The target is aspartate ammonia-lyase, an enzyme that converts aspartate to fumarate and ammonia. The chain used here may represent only one domain of it.

Target sequence: MSNNIRIEEDLLGTREVPADAYYGVHTLRAIENFYISNSKISDVPEFVRGMVMVKKAAALANKELKTIPRKIADTIILACDEVLDNGKCMDQFPVDVFQGGAGTSLNMNTNEVLANIGLELMGHQKGEYQYLNPNDHLNKSQSTNDATRPVSALRFTPR

Starting binder, an 89-residue minibinder: MDLFEFIEEEFKEVKKVVDENPDPDKVSKALDDFAADFFDEFLAILIFARNNGSSEEYEEIEEEFEELMEEFVDLFASFAKRFKKKEEH

The site is largely helical. A mostly nonpolar stretch of the target runs from F47 through G50, V54, A57 and A61 to L65, with the acidic E46 and E64 near its ends, and beside it lie I41, V97 and the segment from G100 to N107. All structures and binding outcomes here are computed, and none is measured.

The starting binder, our first incumbent, meets this site with its second and third helices. From helix 2, F39 lies against target F47, G50, M51 and V54, and L43 against target I41 and F47. Helix 3 lines the nonpolar stretch with F65, M69, F72, F76, F79 and A80, while its Y58 hydrogen-bonds to target E46.

The P24->Q variant is predicted to bind as tightly as the incumbent. The proline, in binder helix 2, has no steady contact, and the glutamine only grazes target L65 and T67. The pose shifts, bringing binder F83 against target L65 but taking binder M69 off target M53. Such gains and losses may cancel, and the incumbent stays.

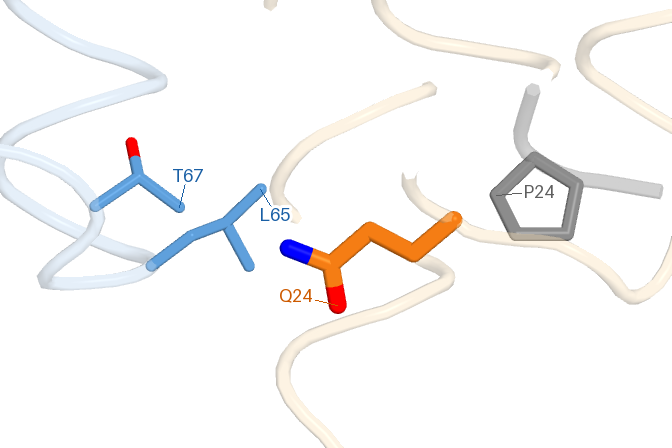
P24->Q near target L65 and T67, with the old side chain gray, the new one orange and the target's residues blue. Here and below, any dashes link polar atoms that lie close in one sampled model; some don't hold up in repeat predictions, and the text doesn't count them.

When you put E88->Y into the binder, predicted affinity falls. The glutamate, at the end of helix 3, brushes target K66, whereas the tyrosine finds no steady partner. A weak charge attraction may be lost, though so faint a contact explains little. The mutation is dropped.

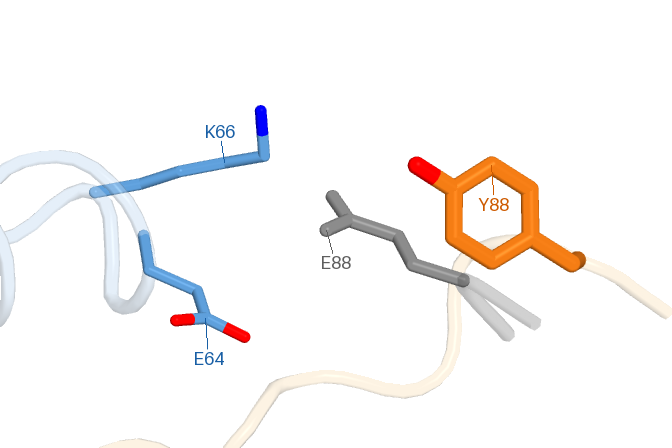
E88->Y with target E64 and K66.

As for Y58->I, A80->I and K84->L together, the binder is predicted to bind far worse. The model cannot place this variant reliably, so there are no new contacts to read. In the incumbent's helix 3, Y58 bonds to target E46, A80 sits against target A61 and E64, and K84 skims target E64 and L65. A lost hydroxyl, added bulk or a lost charge could each matter, and all three mutations are discarded.

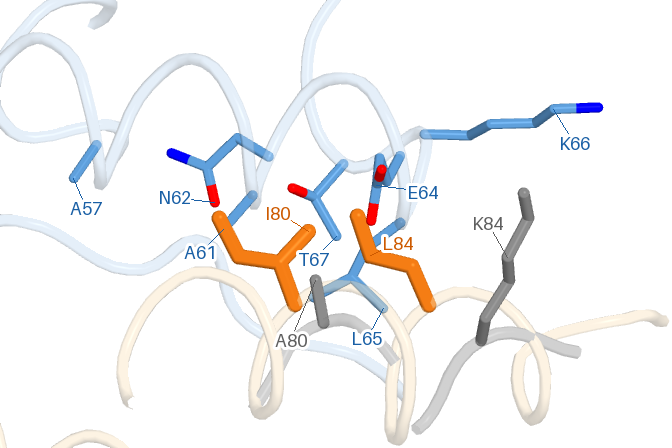
A80->I and K84->L, laid onto the incumbent's pose, near target A61, E64 and L65.

With F72->W, predicted binding gets much worse. Both rings rest on target V54 from the middle of helix 3, so the larger indole gains no new partner. Salt bridges appear elsewhere, from binder R50 to target E46 and binder E66 to target R49, yet do not rescue the variant. The contacts leave the loss unexplained, although tryptophan may be too bulky here. F72 stays.

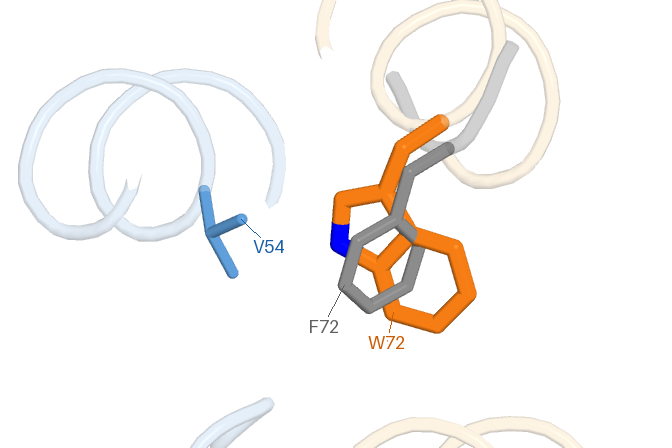
F72->W beside target V54.

The combination of A36->L, D40->Y and F72->W is a large predicted setback, and it yields no trustworthy pose. In the incumbent's helix 2, A36 touches target F156 and D40 touches target G101. All three side chains grow, but F72->W is already costly alone, so the variant says little about the other two. It is set aside.

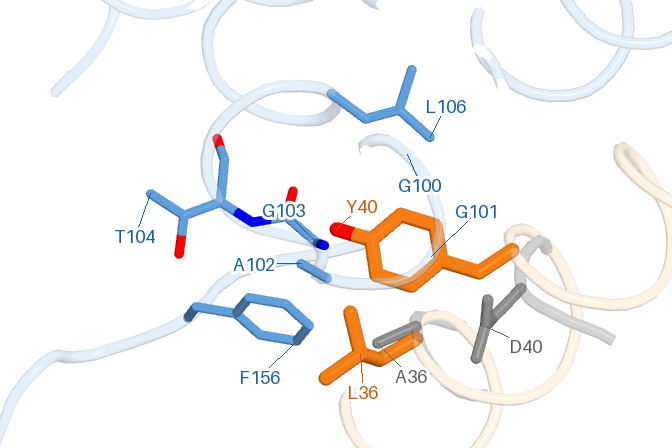
D40->Y and A36->L, laid onto the incumbent's pose, near target G100 to T104, L106 and F156.

The variant carrying D32->E, A35->M and D74->E is predicted to bind less tightly than the incumbent. In binder helix 2, D32 has a salt bridge with target R155 and a hydrogen bond to the backbone of target A153. In a shifted pose, the longer glutamate instead bonds to target S141 and lies against Q142. The methionine at 35 reaches target V54 where alanine touched A153, and binder position 74 has no steady contact either way. Losing the salt bridge is one possible cause, but it is not isolated. The incumbent stands.

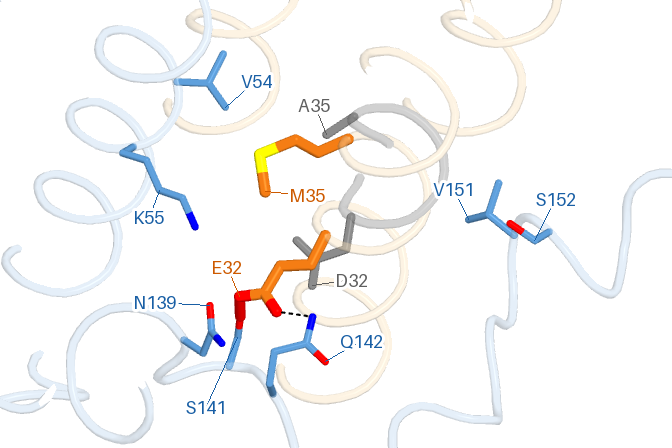
D32->E and A35->M with target V54, S141 and Q142.

When you put A36->S, F79->H and A80->I into the binder, predicted affinity falls sharply, and the complex cannot be modelled with confidence. Serine adds polarity where A36 met target F156, and histidine does so where F79 met the nonpolar target L65 and V151. Isoleucine again enlarges the residue facing target A61. Any of these could contribute, and none is kept.

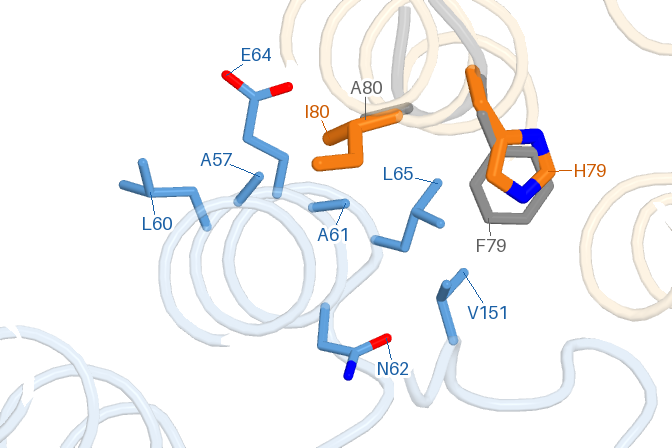
A80->I and F79->H, laid onto the incumbent's pose, near target A61, E64, L65 and V151.

As for F76->Y, the binder ends up binding better in the prediction. The phenylalanine in helix 3 touches target V54, A57, A58 and V151, while the tyrosine lies over target A57, A58 and A61. Alanines, being small, leave room for a ring to rest close to a helix. No hydrogen bond is seen for the new hydroxyl, so the benefit may come from the accompanying shift in pose. Binder F79 gains target A61, binder F83 gains L65 and binder L43 gains L106, although binder L46 loses target V44 and E46. This variant becomes the incumbent.

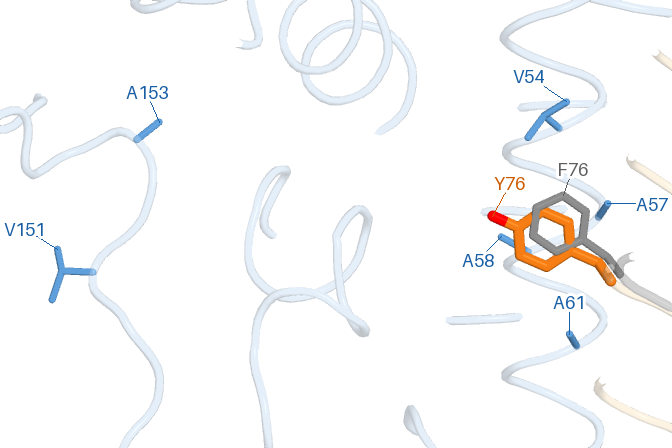
F76->Y among target V54, A57, A58 and A61.

When it comes to P24->Q, K26->E and L43->I, all in helix 2, predicted binding gets better. Q24 again just grazes target L65 and T67, and binder position 26 has no steady contact with either charge. Isoleucine at 43 keeps leucine's hold on target I41, F47 and V97 but gives up L106. Its branched shape may suit this nonpolar cluster, yet the contacts show no clear source for the gain. P24->Q was neutral alone in the starting design, and the other mutations are not separated. All three pass into the new incumbent, alongside Y76.

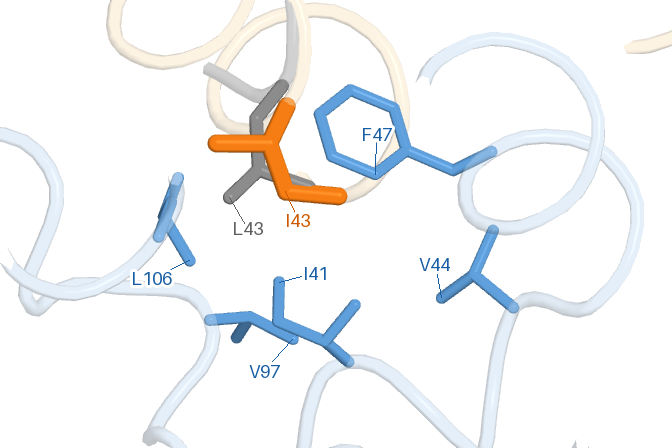
L43->I among target I41, V44, F47, V97 and L106.

K29->R is a neutral change in the prediction. The lysine in helix 2 brushes target S141 and S143, and the arginine brushes target S141, D146 and R149. Neither forms a steady salt bridge, which may be why one positive side chain serves as well as the other. K29 is retained.

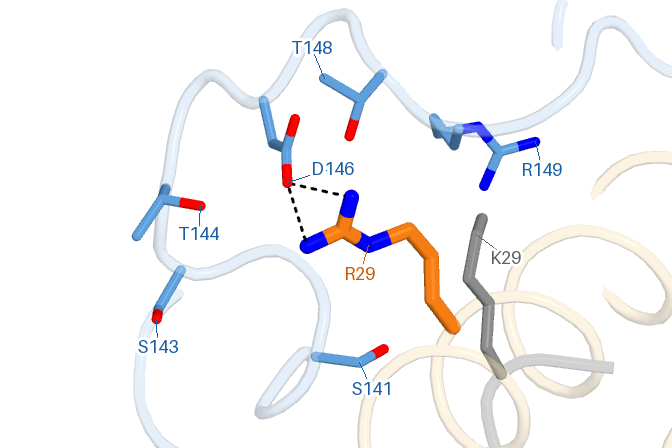
K29->R near target S141, S143, D146 and R149.

The complex with the A36->H variant is predicted to be as tight as the incumbent's. In the current pose, binder A36 touches target N107. Histidine instead lies against target G103 and T104 and hydrogen-bonds to the G103 backbone. A new hydrogen bond replaces bonds to water, so it need not bring a net gain. The incumbent keeps its alanine.

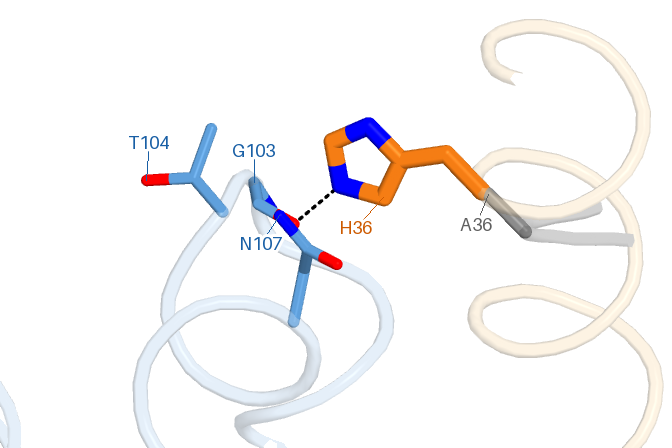
A36->H with target G103, T104 and N107.

When you put D40->H into the binder, one helical turn further on, predicted affinity holds. Aspartate rests on target G100 and G103, while histidine touches G103 and bonds to its backbone. The pose shifts, and binder I43 picks up target V44. Glycine leaves the backbone accessible, but bonding to it again seems to earn little. D40 stays.

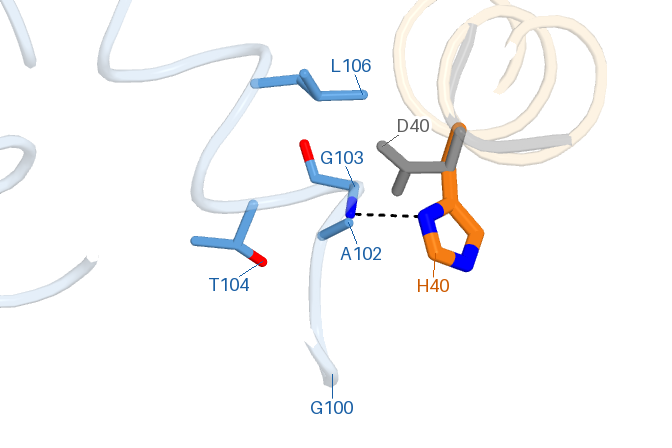
D40->H near target G100, G103 and T104.

As for A80->L, the binder is expected to bind far worse. Leucine touches the same target residues as alanine: A61, E64 and L65. Around it, binder Y76 loses target A61, binder K84 loses its packing on target E64, and binder F39 loses target G50, although binder M69 and V73 gain contacts. The larger side chain probably props the helices apart where they need to approach closely. That reading also fits the poor showing of both variants containing A80->I. Alanine is retained.

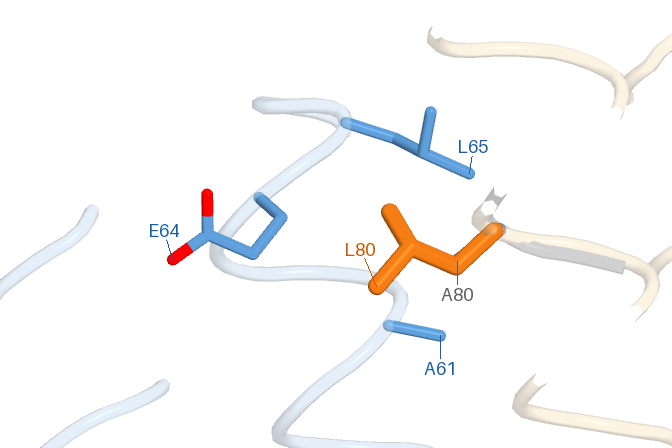
A80->L against target A61, E64 and L65.

With F6->E, A36->L and D37->I, predicted binding stays where it was. Binder positions 6, in helix 1, and 37, in helix 2, have no steady target contact before or after, and L36 touches target N107 just as alanine does. In the shifted pose, binder F39 trades target V54 for L106, binder I43 trades target I41 for A102, and binder Y58 loses its bond to target E46. These rearrangements appear to balance, and the incumbent is unchanged.

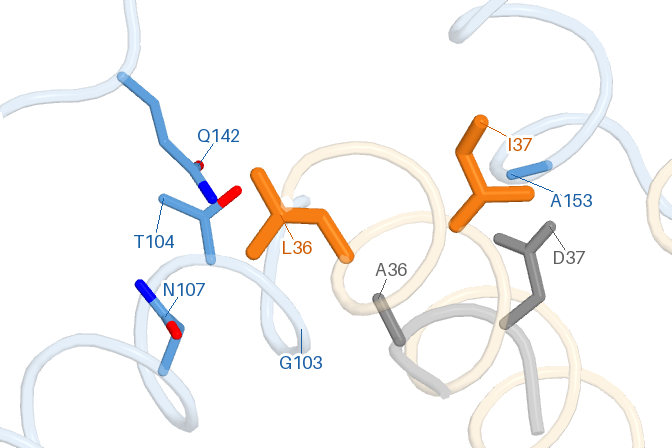
A36->L and D37->I near target G103, T104 and N107.

F79->Y is a large predicted setback. Either ring in helix 3 lies against target A61 and L65, but the pose shifts. Binder Y76 loses target A61 and gains V54, while binder F65 leaves target G50 and binder A36 leaves target N107. A hydroxyl with no bonding partner may be costly beside these nonpolar residues, which would also fit the result for the variant containing F79->H. The same substitution that helps at binder position 76 thus hurts one turn away, and F79 is kept.

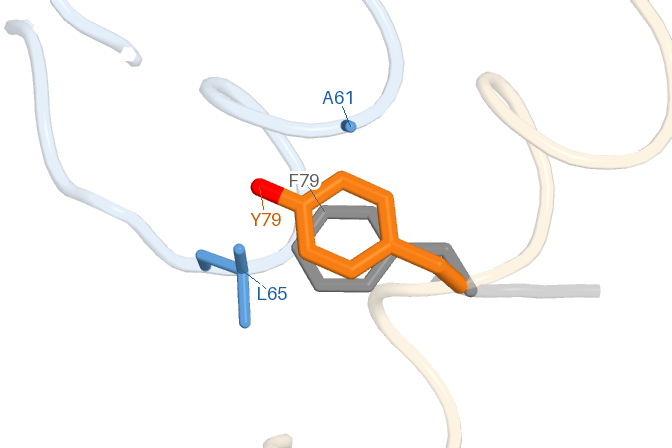
F79->Y against target A61 and L65.

The variant with D25->T, Y58->I and K84->Y is predicted to bind far less tightly, and it adopts a different pose. Binder position 25 has no steady contact in either form, and isoleucine at 58 cannot make tyrosine's hydrogen bond to target E46. The incumbent's K84 forms a salt bridge with target E64, whereas Y84 turns up at the other end of the site, against target D43, V44 and P45 and bonded to E46. Removing polar links at both ends of the helix 3 interface may leave it poorly anchored, though no single mutation can be blamed. The variant is discarded.

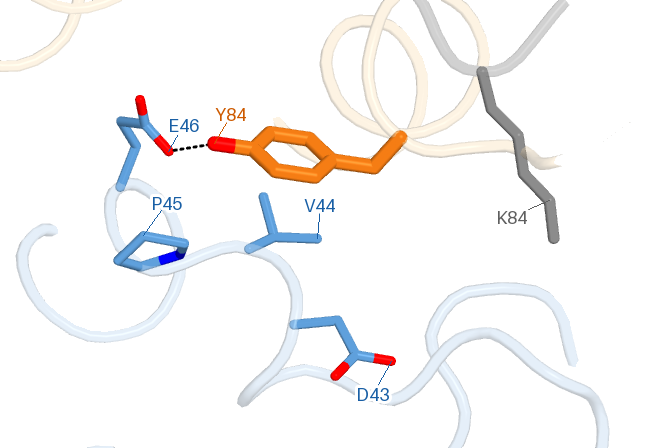
K84->Y, with the old binder laid onto the new pose, near target D43, V44, P45 and E46.

When you put A36->L, E62->L and M69->V into the binder, predicted affinity holds. L36 keeps the contact with target N107. In helix 3, leucine at 62 still touches target E46 but removes a close pairing of negative charges, and valine at 69 adds target M53 to methionine's contact with G50. Binder V73 and Y76 gain nonpolar contacts, while binder Y58 loses its bond to target E46. The gains may offset that loss, and the incumbent stays.

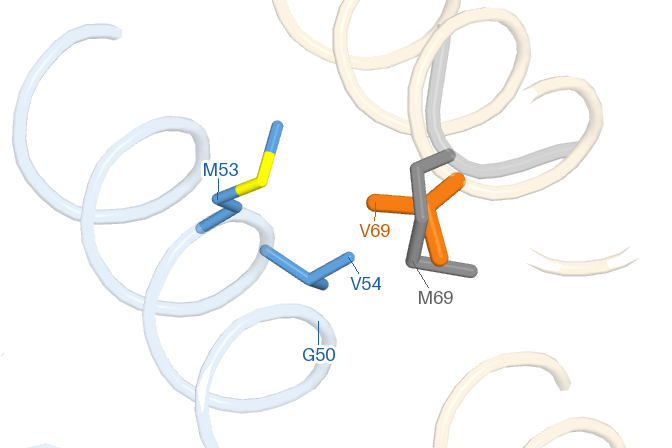
M69->V with target G50, M53 and V54.

The best design overall carries F76->Y, P24->Q, K26->E and L43->I. It is predicted to bind better than the starting design, and its interface is modelled with confidence.

Final sequence: MDLFEFIEEEFKEVKKVVDENPDQDEVSKALDDFAADFFDEFIAILIFARNNGSSEEYEEIEEEFEELMEEFVDLYASFAKRFKKKEEH

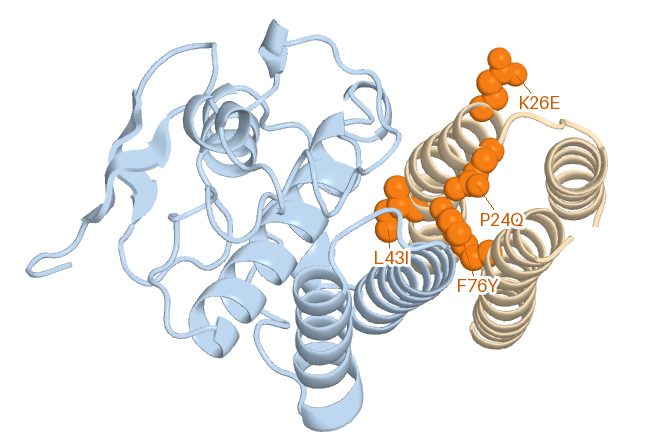
The whole final complex, with the target pale blue, the binder pale orange and the side chains that differ from the start as orange spheres.

For this target, the predictions favor nonpolar side chains closely fitted along its helical face. On binder helix 2, F39 covers target F47, G50, M51 and V54, while the aliphatic I43, L46 and I47 together cover target I41, F47, V97 and F98. On helix 3, F65 meets target F47 and G50, and F83 meets target L65. The clearest preferences are phenylalanine at binder position 72 against target V54, tyrosine at 76 over the target's alanines, phenylalanine at 79 against target A61 and L65, and a small residue, alanine, at 80.

At the edges, the predictions tentatively favor keeping binder K84 paired with target E64, and keeping binder Y58, although its bond to target E46 can disappear without a net penalty. Binder positions 29, 36 and 40 tolerate some change, but hydrogen bonds to the backbone of target G103 bring no predicted gain. The changes they most clearly disfavor are tryptophan at binder position 72, a polar ring at 79 and extra bulk at 80.